Researcher: The target is cell division protein ZapA from Falseniella ignava: MHKRFRTTINGKDYVITGEKSAQHMDVVIDLLKTQLEQLHHIDPTLDTTDRCILMAINAISDSLSRENRIKQLEEEIQAIKSQNGMNFK

The starting minibinder is: ERYISIEYDPEENKIKVDSNLDKDDPDDPLVFLAAVHSFAAEAMEKNSGDEKVNQDIARQALEAIIEFLRS

A model of the two together, with the target as the first chain:
């Protein structure tokens, strides 16, 4: 069941519907602010819209890569287990 | 009041985003991005690395964020 969470960011109230807590979202927002500042230091010619798009691409790409890496590692663990249990089965 | 609502239908592999956030507000883009990314990351985690499903979740999340930022 989806829950409604209320949070305040810079004096503005938001209602977010999802499974994550308001505390979790506050932490994520602070991390994203830090990433925006880091992108500005790396390339100060990017405007705000382009920085947000680049940050979204990086964040979602990292999540996708992390899940692919987890799947890869799970397959390696299963292969090791099969080798150890497959003394010519 | 400002809101963002995200739902995921795993049978159709569809993300639905409904919000009244303003792309020109100094904070709303961060809230939109944080909400959509966190939702997509959780959805990918729950699918245990099914590559085609996760790629489509990632595509939909990016499309929603870019559509919002360029609206």
């Amino acid at each position: 069941m989806h829950k409604r969470f209320r949070t305040t960011i810079n004096g503005k109230d938001y209602v977010i519907t999802g499974e994550k807590s308001a505390q979790h979202m506050d932490v994520v927002i602070d991390l994203l602010k830090t990433q925006l500042e880091q992108l500005h230091h790396i390339d100060p010619t990017l405007d705000t819209t382009d920085r947000c798009i680049l940050m979204a691409i990086n964040a979602i790409s990292d999540s996708l890569s992390r899940e692919n890496r987890i799947k890869q590692l799970e397959e390696e663990i299963q292969a090791i287990k099969s080798q150890n249990g497959m003394n010519f089965k | 009041e400002r809101y963002i609502s995200i739902e995921y239908d795993p049978e159709e592999n569809k993300i639905k985003v409904d919000s009244n956030l303003d792309k020109d507000d100094p904070d709303d883009p961060l809230v939109f991005l944080a909400a959509v990314h966190s939702f997509a990351a959780e959805a990918m985690e729950k699918n245990s690395g099914d590559e085609k499903v996760n790629q489509d979740i990632a595509r939909q999340a990016l499309e929603a964020i870019i559509e919002f930022l360029r609206s």

Where does it sit?

Modeller: The binder's first strand pairs with the target strand at Val15 and Thr17. Its two helices cover a largely nonpolar helical surface, including target Leu32, Ala56, Ile60 and Leu64, with charged residues around the rim. All structures and binding changes here are computed, not measured.

Researcher: What do D25Q, in a loop, and A58L, in helix 2, do together?

Modeller: Predicted binding is reduced. Leu58 reaches target Ile60 as well as Leu64, but Gln25 trades a salt bridge with target Lys12 for a hydrogen bond, and binder Asp27 loses its bridge there too. Lost charge pairing may outweigh the added packing, though neither edit is isolated.

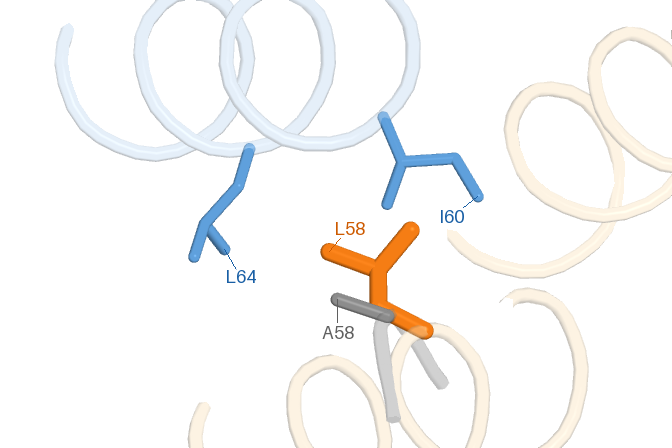
A58L beside target Ile60 and Leu64, with the old side chain gray, the new one orange and target residues blue. Throughout, dashed lines are the polar contacts of just the one model drawn; the text goes by what most predictions agree on, which may be fewer bonds.

Researcher: And L33F in helix 1 with A61Y in helix 2?

Modeller: The pair scores below the start. Phe33 adds target Cys52 to its contacts, while Tyr61, like alanine, only grazes target Ile60. Binder His37 loses its hold on target Ala59 and Ile60, so the extra bulk may disturb the fit.

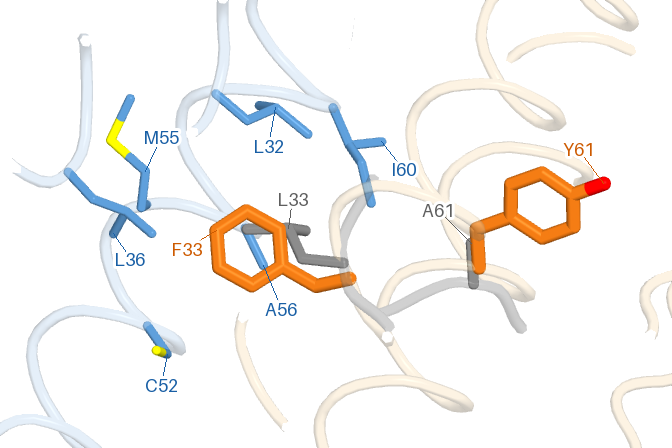
L33F and A61Y with target Leu32, Cys52, Met55, Ala56 and Ile60.

Researcher: What about E1M, at the binder's N-terminus?

Modeller: Predicted binding is essentially unchanged. Methionine gives up the salt bridge to target Arg6, keeps Val15 and gains Asp13, perhaps an even trade. The start remains the best design so far.

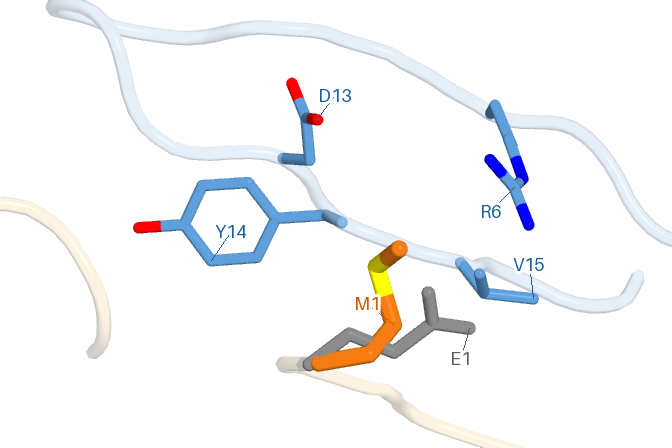
E1M near target Arg6, Asp13 and Val15.

Researcher: E51A, in helix 2?

Modeller: It scores about level and is not kept. Glutamate only brushes target Asn68 and Lys71, and alanine still brushes Asn68, so there seems little to lose.

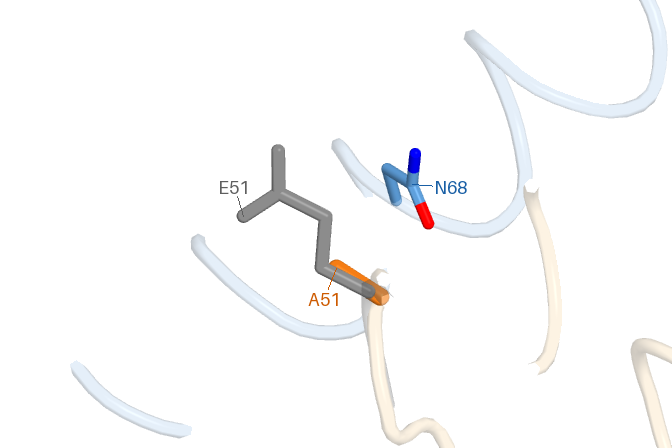
E51A near target Asn68.

Researcher: How does L62I fare, further along that helix?

Modeller: Predicted affinity holds steady, and leucine stays. Isoleucine retains target Ile57 and Ile60 but loses Ala56. This nonpolar patch apparently accepts either shape.

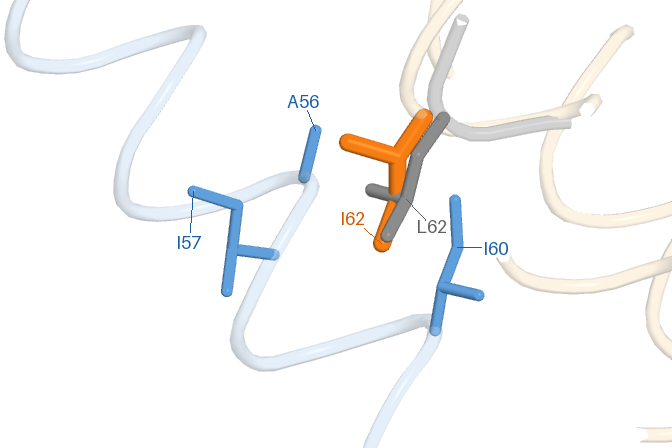
L62I facing target Ala56, Ile57 and Ile60.

Researcher: What happens with D27K, at the start of helix 1?

Modeller: It is predicted to weaken binding. Lysine still hydrogen-bonds to target Asn10, now through that residue's backbone, but cannot keep aspartate's salt bridge to target Lys12. Binder Asp28 picks up that pairing, yet a positive charge here probably suits the lysine's surroundings poorly.

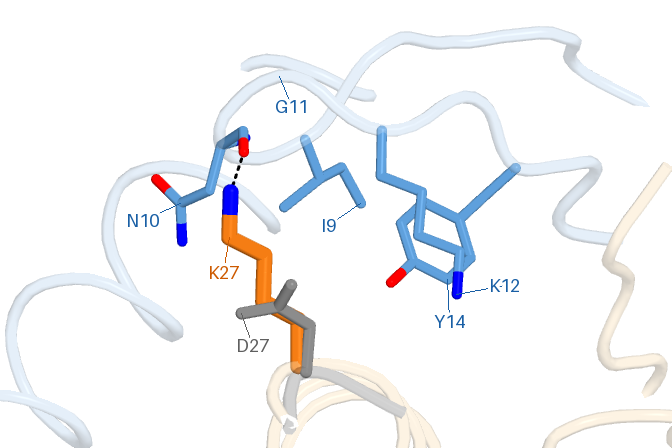
D27K beside target Asn10 and Lys12.

Researcher: M44E, later in helix 1?

Modeller: The calculation disfavors it. Methionine lies against target Ser63 and Leu64, whereas glutamate only hydrogen-bonds to Ser63, and binder His37 loses its own bond to that serine. A charged group is likely a poor replacement for nonpolar cover over leucine.

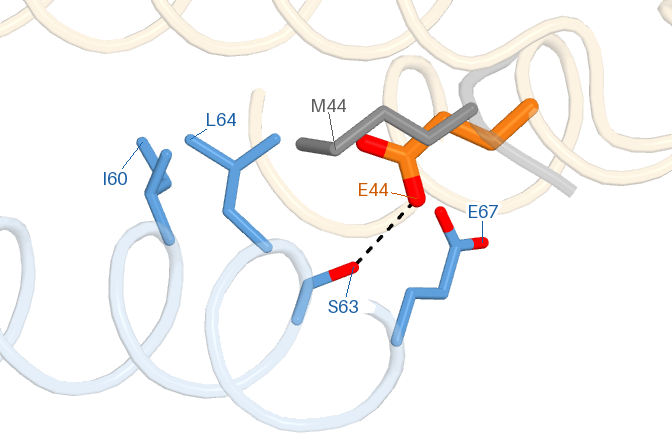
M44E with target Ser63, Leu64 and Glu67.

Researcher: N54Q, in helix 2?

Modeller: Predicted affinity rises. Asparagine hardly reaches target Leu64 and Glu67, while glutamine rests against Glu67 and hydrogen-bonds to it. One extra methylene seems to bring the amide within range. This becomes the best design so far.

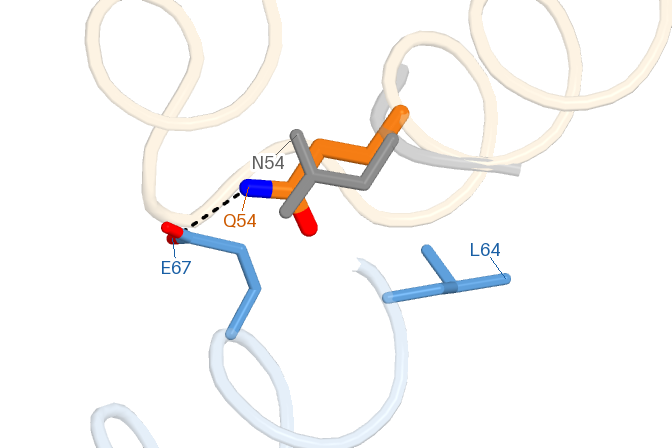
N54Q near target Leu64 and Glu67.

Researcher: On that background, what does K46Q do in helix 1?

Modeller: It scores below the N54Q design. Lysine touches target Glu19 only lightly here, and glutamine has no lasting target contact. Even a loose attraction between opposite charges may be useful.

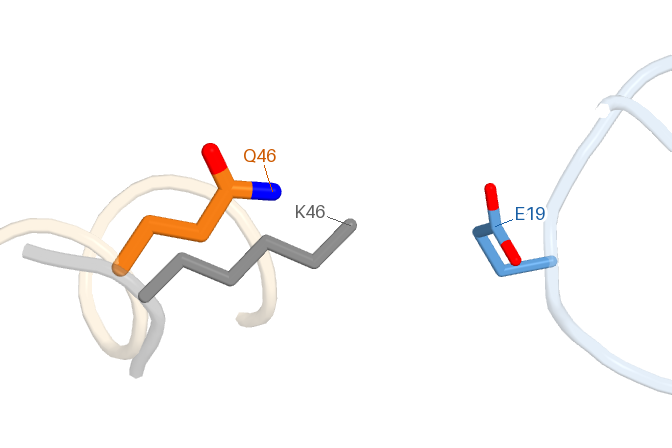
K46Q near target Glu19.

Researcher: And E42A with E45D, in the same helix?

Modeller: Together they reduce predicted binding. Ala42 removes a negative charge near target Glu19 but scarcely contacts the target, and Asp45 still places an acid beside target Glu67. That repulsion persists, but the contacts do not clearly explain the drop.

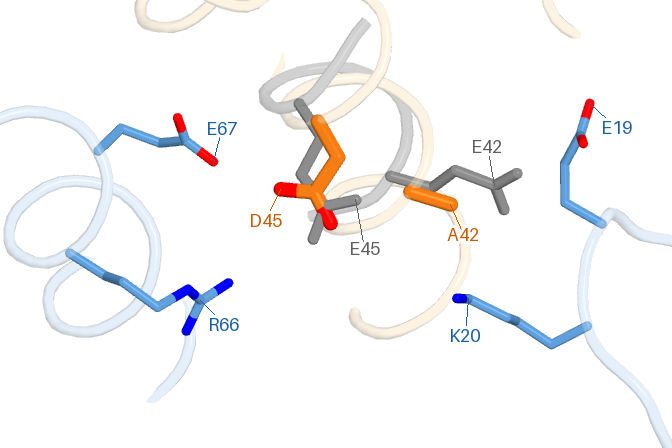
E42A and E45D with target Glu19, Lys20 and Glu67.

Researcher: What about S38W in helix 1 with A61F in helix 2?

Modeller: This pair is disfavored by the calculation. Serine has little contact, whereas Trp38 spreads over target Lys20, Ala22, His24, Met25 and Val28 and hydrogen-bonds to the Ser21 backbone. Phe61 still just skims target Ile60. Binder Met44 loses target Glu67, and binder Gln55 loses Leu64. The new contacts may come at the expense of fit elsewhere, but neither edit can be singled out.

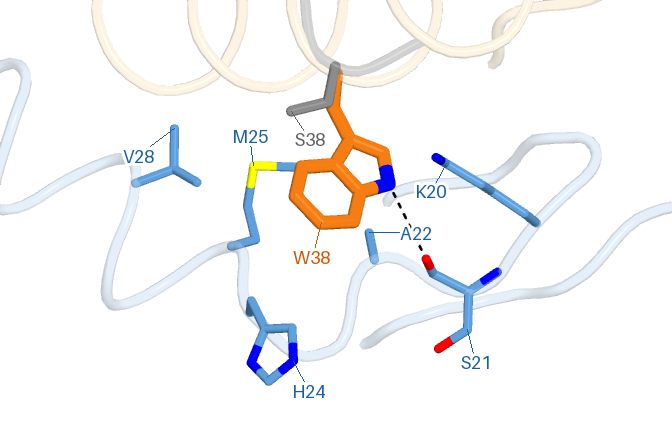
S38W among target Lys20, Ser21, Ala22, His24, Met25 and Val28.

Researcher: E45R, back in helix 1?

Modeller: Predicted binding is improved. Arginine lies along target Glu67 and forms a salt bridge, plausibly turning repulsion into attraction, which aspartate could not do. Binder Asp27 also gains a bridge to target Lys33. The best design so far now carries N54Q and E45R.

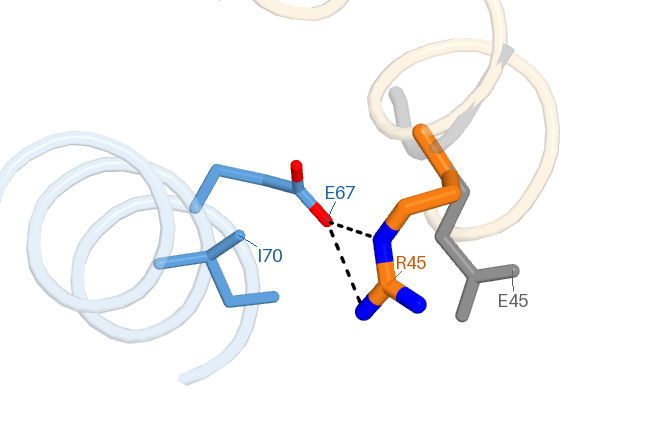
E45R beside target Glu67 and Ile70.

Researcher: How about L21Y, in a loop, together with L33F?

Modeller: Predicted affinity falls sharply. Tyr21 meets target Tyr14 as leucine did, and Phe33 adds target Ala59, but binder Tyr3 loses target Val15 and binder Asp27 loses its Lys33 bridge. Crowding is possible, though the contacts hardly account for so large a fall. Both designs with Phe33 score lower, but each has another edit.

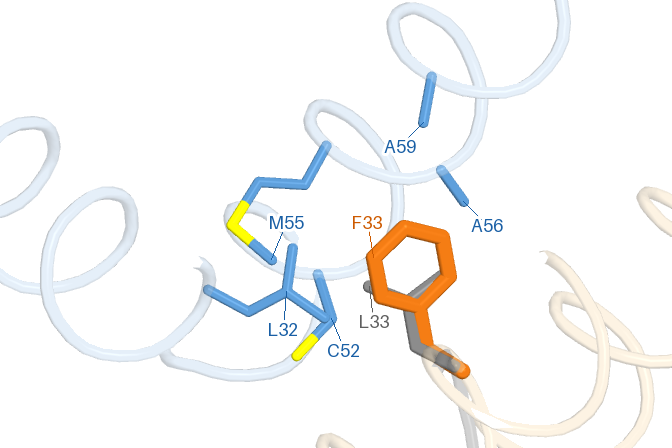
L33F with target Leu32, Met55, Ala56 and Ala59.

Researcher: P29A, early in helix 1?

Modeller: It scores below the best design so far. Proline's faint contact with target Cys52 disappears, and nearby binder Asp27 loses its bridge to target Lys33. Proline's rigidity may help position this end of the helix.

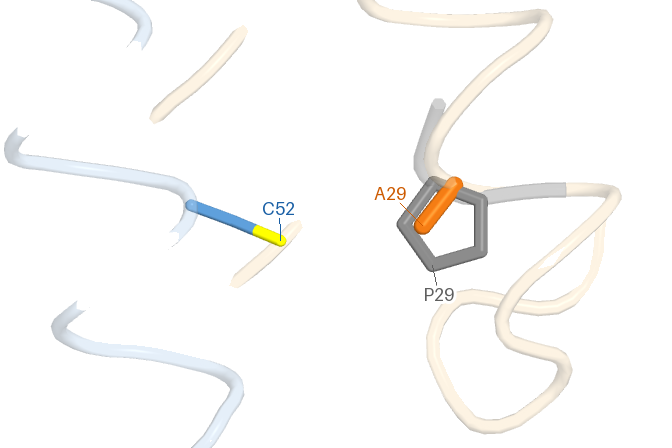
P29A near target Cys52.

Researcher: P26E in the preceding loop, with A35Q in helix 1?

Modeller: The pair is predicted to strengthen binding. Both original residues have only marginal contact. Glu26 now forms a salt bridge with target Lys33, while Gln35 lies against target Ile16 and hydrogen-bonds to the Thr17 backbone. Either or both could be responsible, and both join the best design so far.

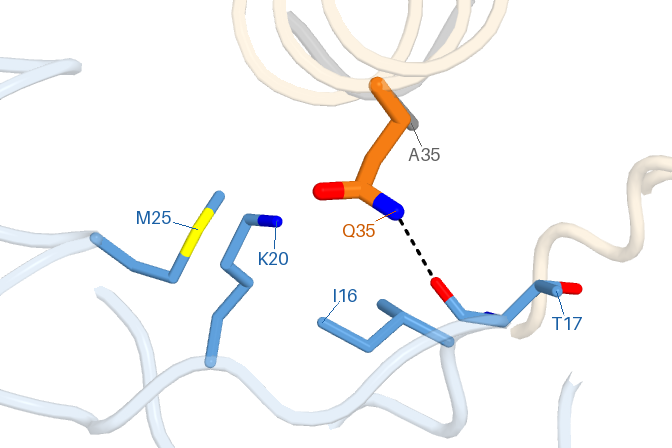
A35Q with target Ile16, Thr17 and Met25.

Researcher: What does L33V do?

Modeller: Predicted binding is reduced. Valine keeps target Met55 and Ala56 but no longer reaches Leu32. Along with the less certain phenylalanine results, this suggests that leucine is a good size for the spot.

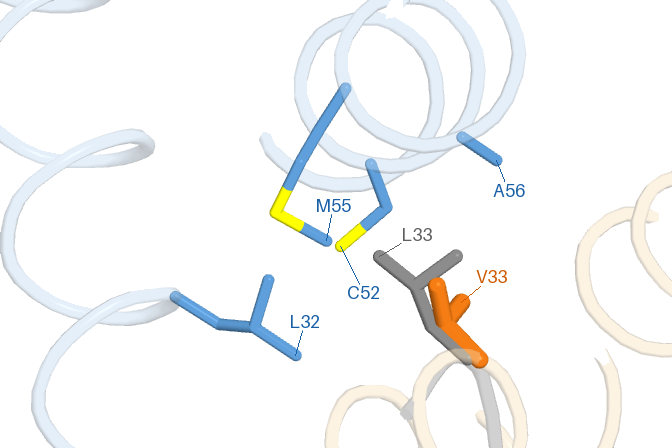
L33V facing target Leu32, Met55 and Ala56.

Researcher: I65V, in helix 2?

Modeller: It scores about the same, so isoleucine stays. Both side chains contact target Ala56, and the missing methyl appears to matter little.

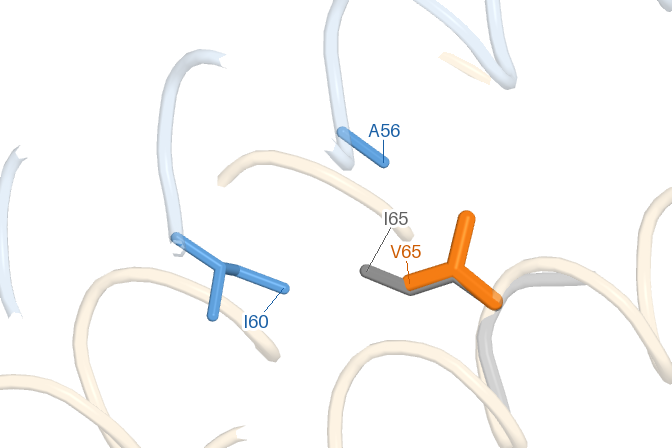
I65V near target Ala56 and Ile60.

Researcher: And I4E, in the first strand?

Modeller: It scores far below the best design so far. Isoleucine sits against target Ile16 while its backbone hydrogen-bonds to Val15 and Thr17. With glutamate, the model cannot place the binder reliably, so the new contacts are unknown. A charge against this nonpolar surface may undermine the strand pairing.

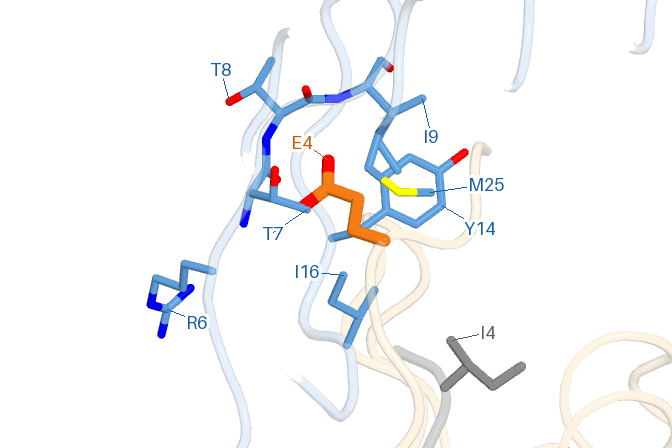
I4E, laid onto the earlier design's pose, near target Ile9, Tyr14, Ile16 and Met25.

Researcher: Which design is best overall?

Modeller: The one with P26E, A35Q, E45R and N54Q, which scores far above the start and has a confidently predicted interface: ERYISIEYDPEENKIKVDSNLDKDDEDDPLVFLAQVHSFAAEAMRKNSGDEKVQQDIARQALEAIIEFLRS

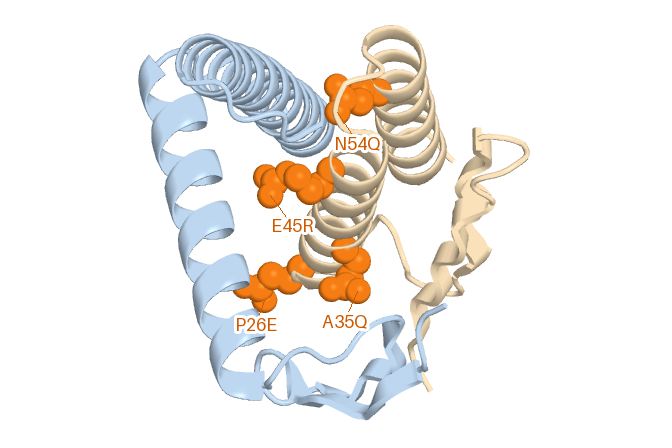
The final complex, with the target pale blue, the binder pale orange and side chains that differ from the start as orange spheres.

Researcher: So what does this target want from a binder?

Modeller: The predictions favor a paired strand and a nonpolar core. Keep binder Ile4 against target Ile16, Leu33 against Leu32, Met55 and Ala56, and Met44 over Leu64. Binder positions 62 and 65 tolerate the similar aliphatic side chains tried, and Pro29 seems worth retaining.

At the rim, the calculation favors complementary partners: acids at binder positions 25 to 27 for target Lys12 and Lys33, Arg45 and Gln54 for target Glu67, and Lys46 near target Glu19. Binder Gln35 reaches the target strand, although its value, like that of Asp25 and Glu26, is seen only in paired edits.

Avoid acids at binder positions 4 and 44, lysine at 27 and valine at 33. Be wary of added aromatic bulk too, since every paired edit introducing it lowers predicted binding, even where it makes new contacts.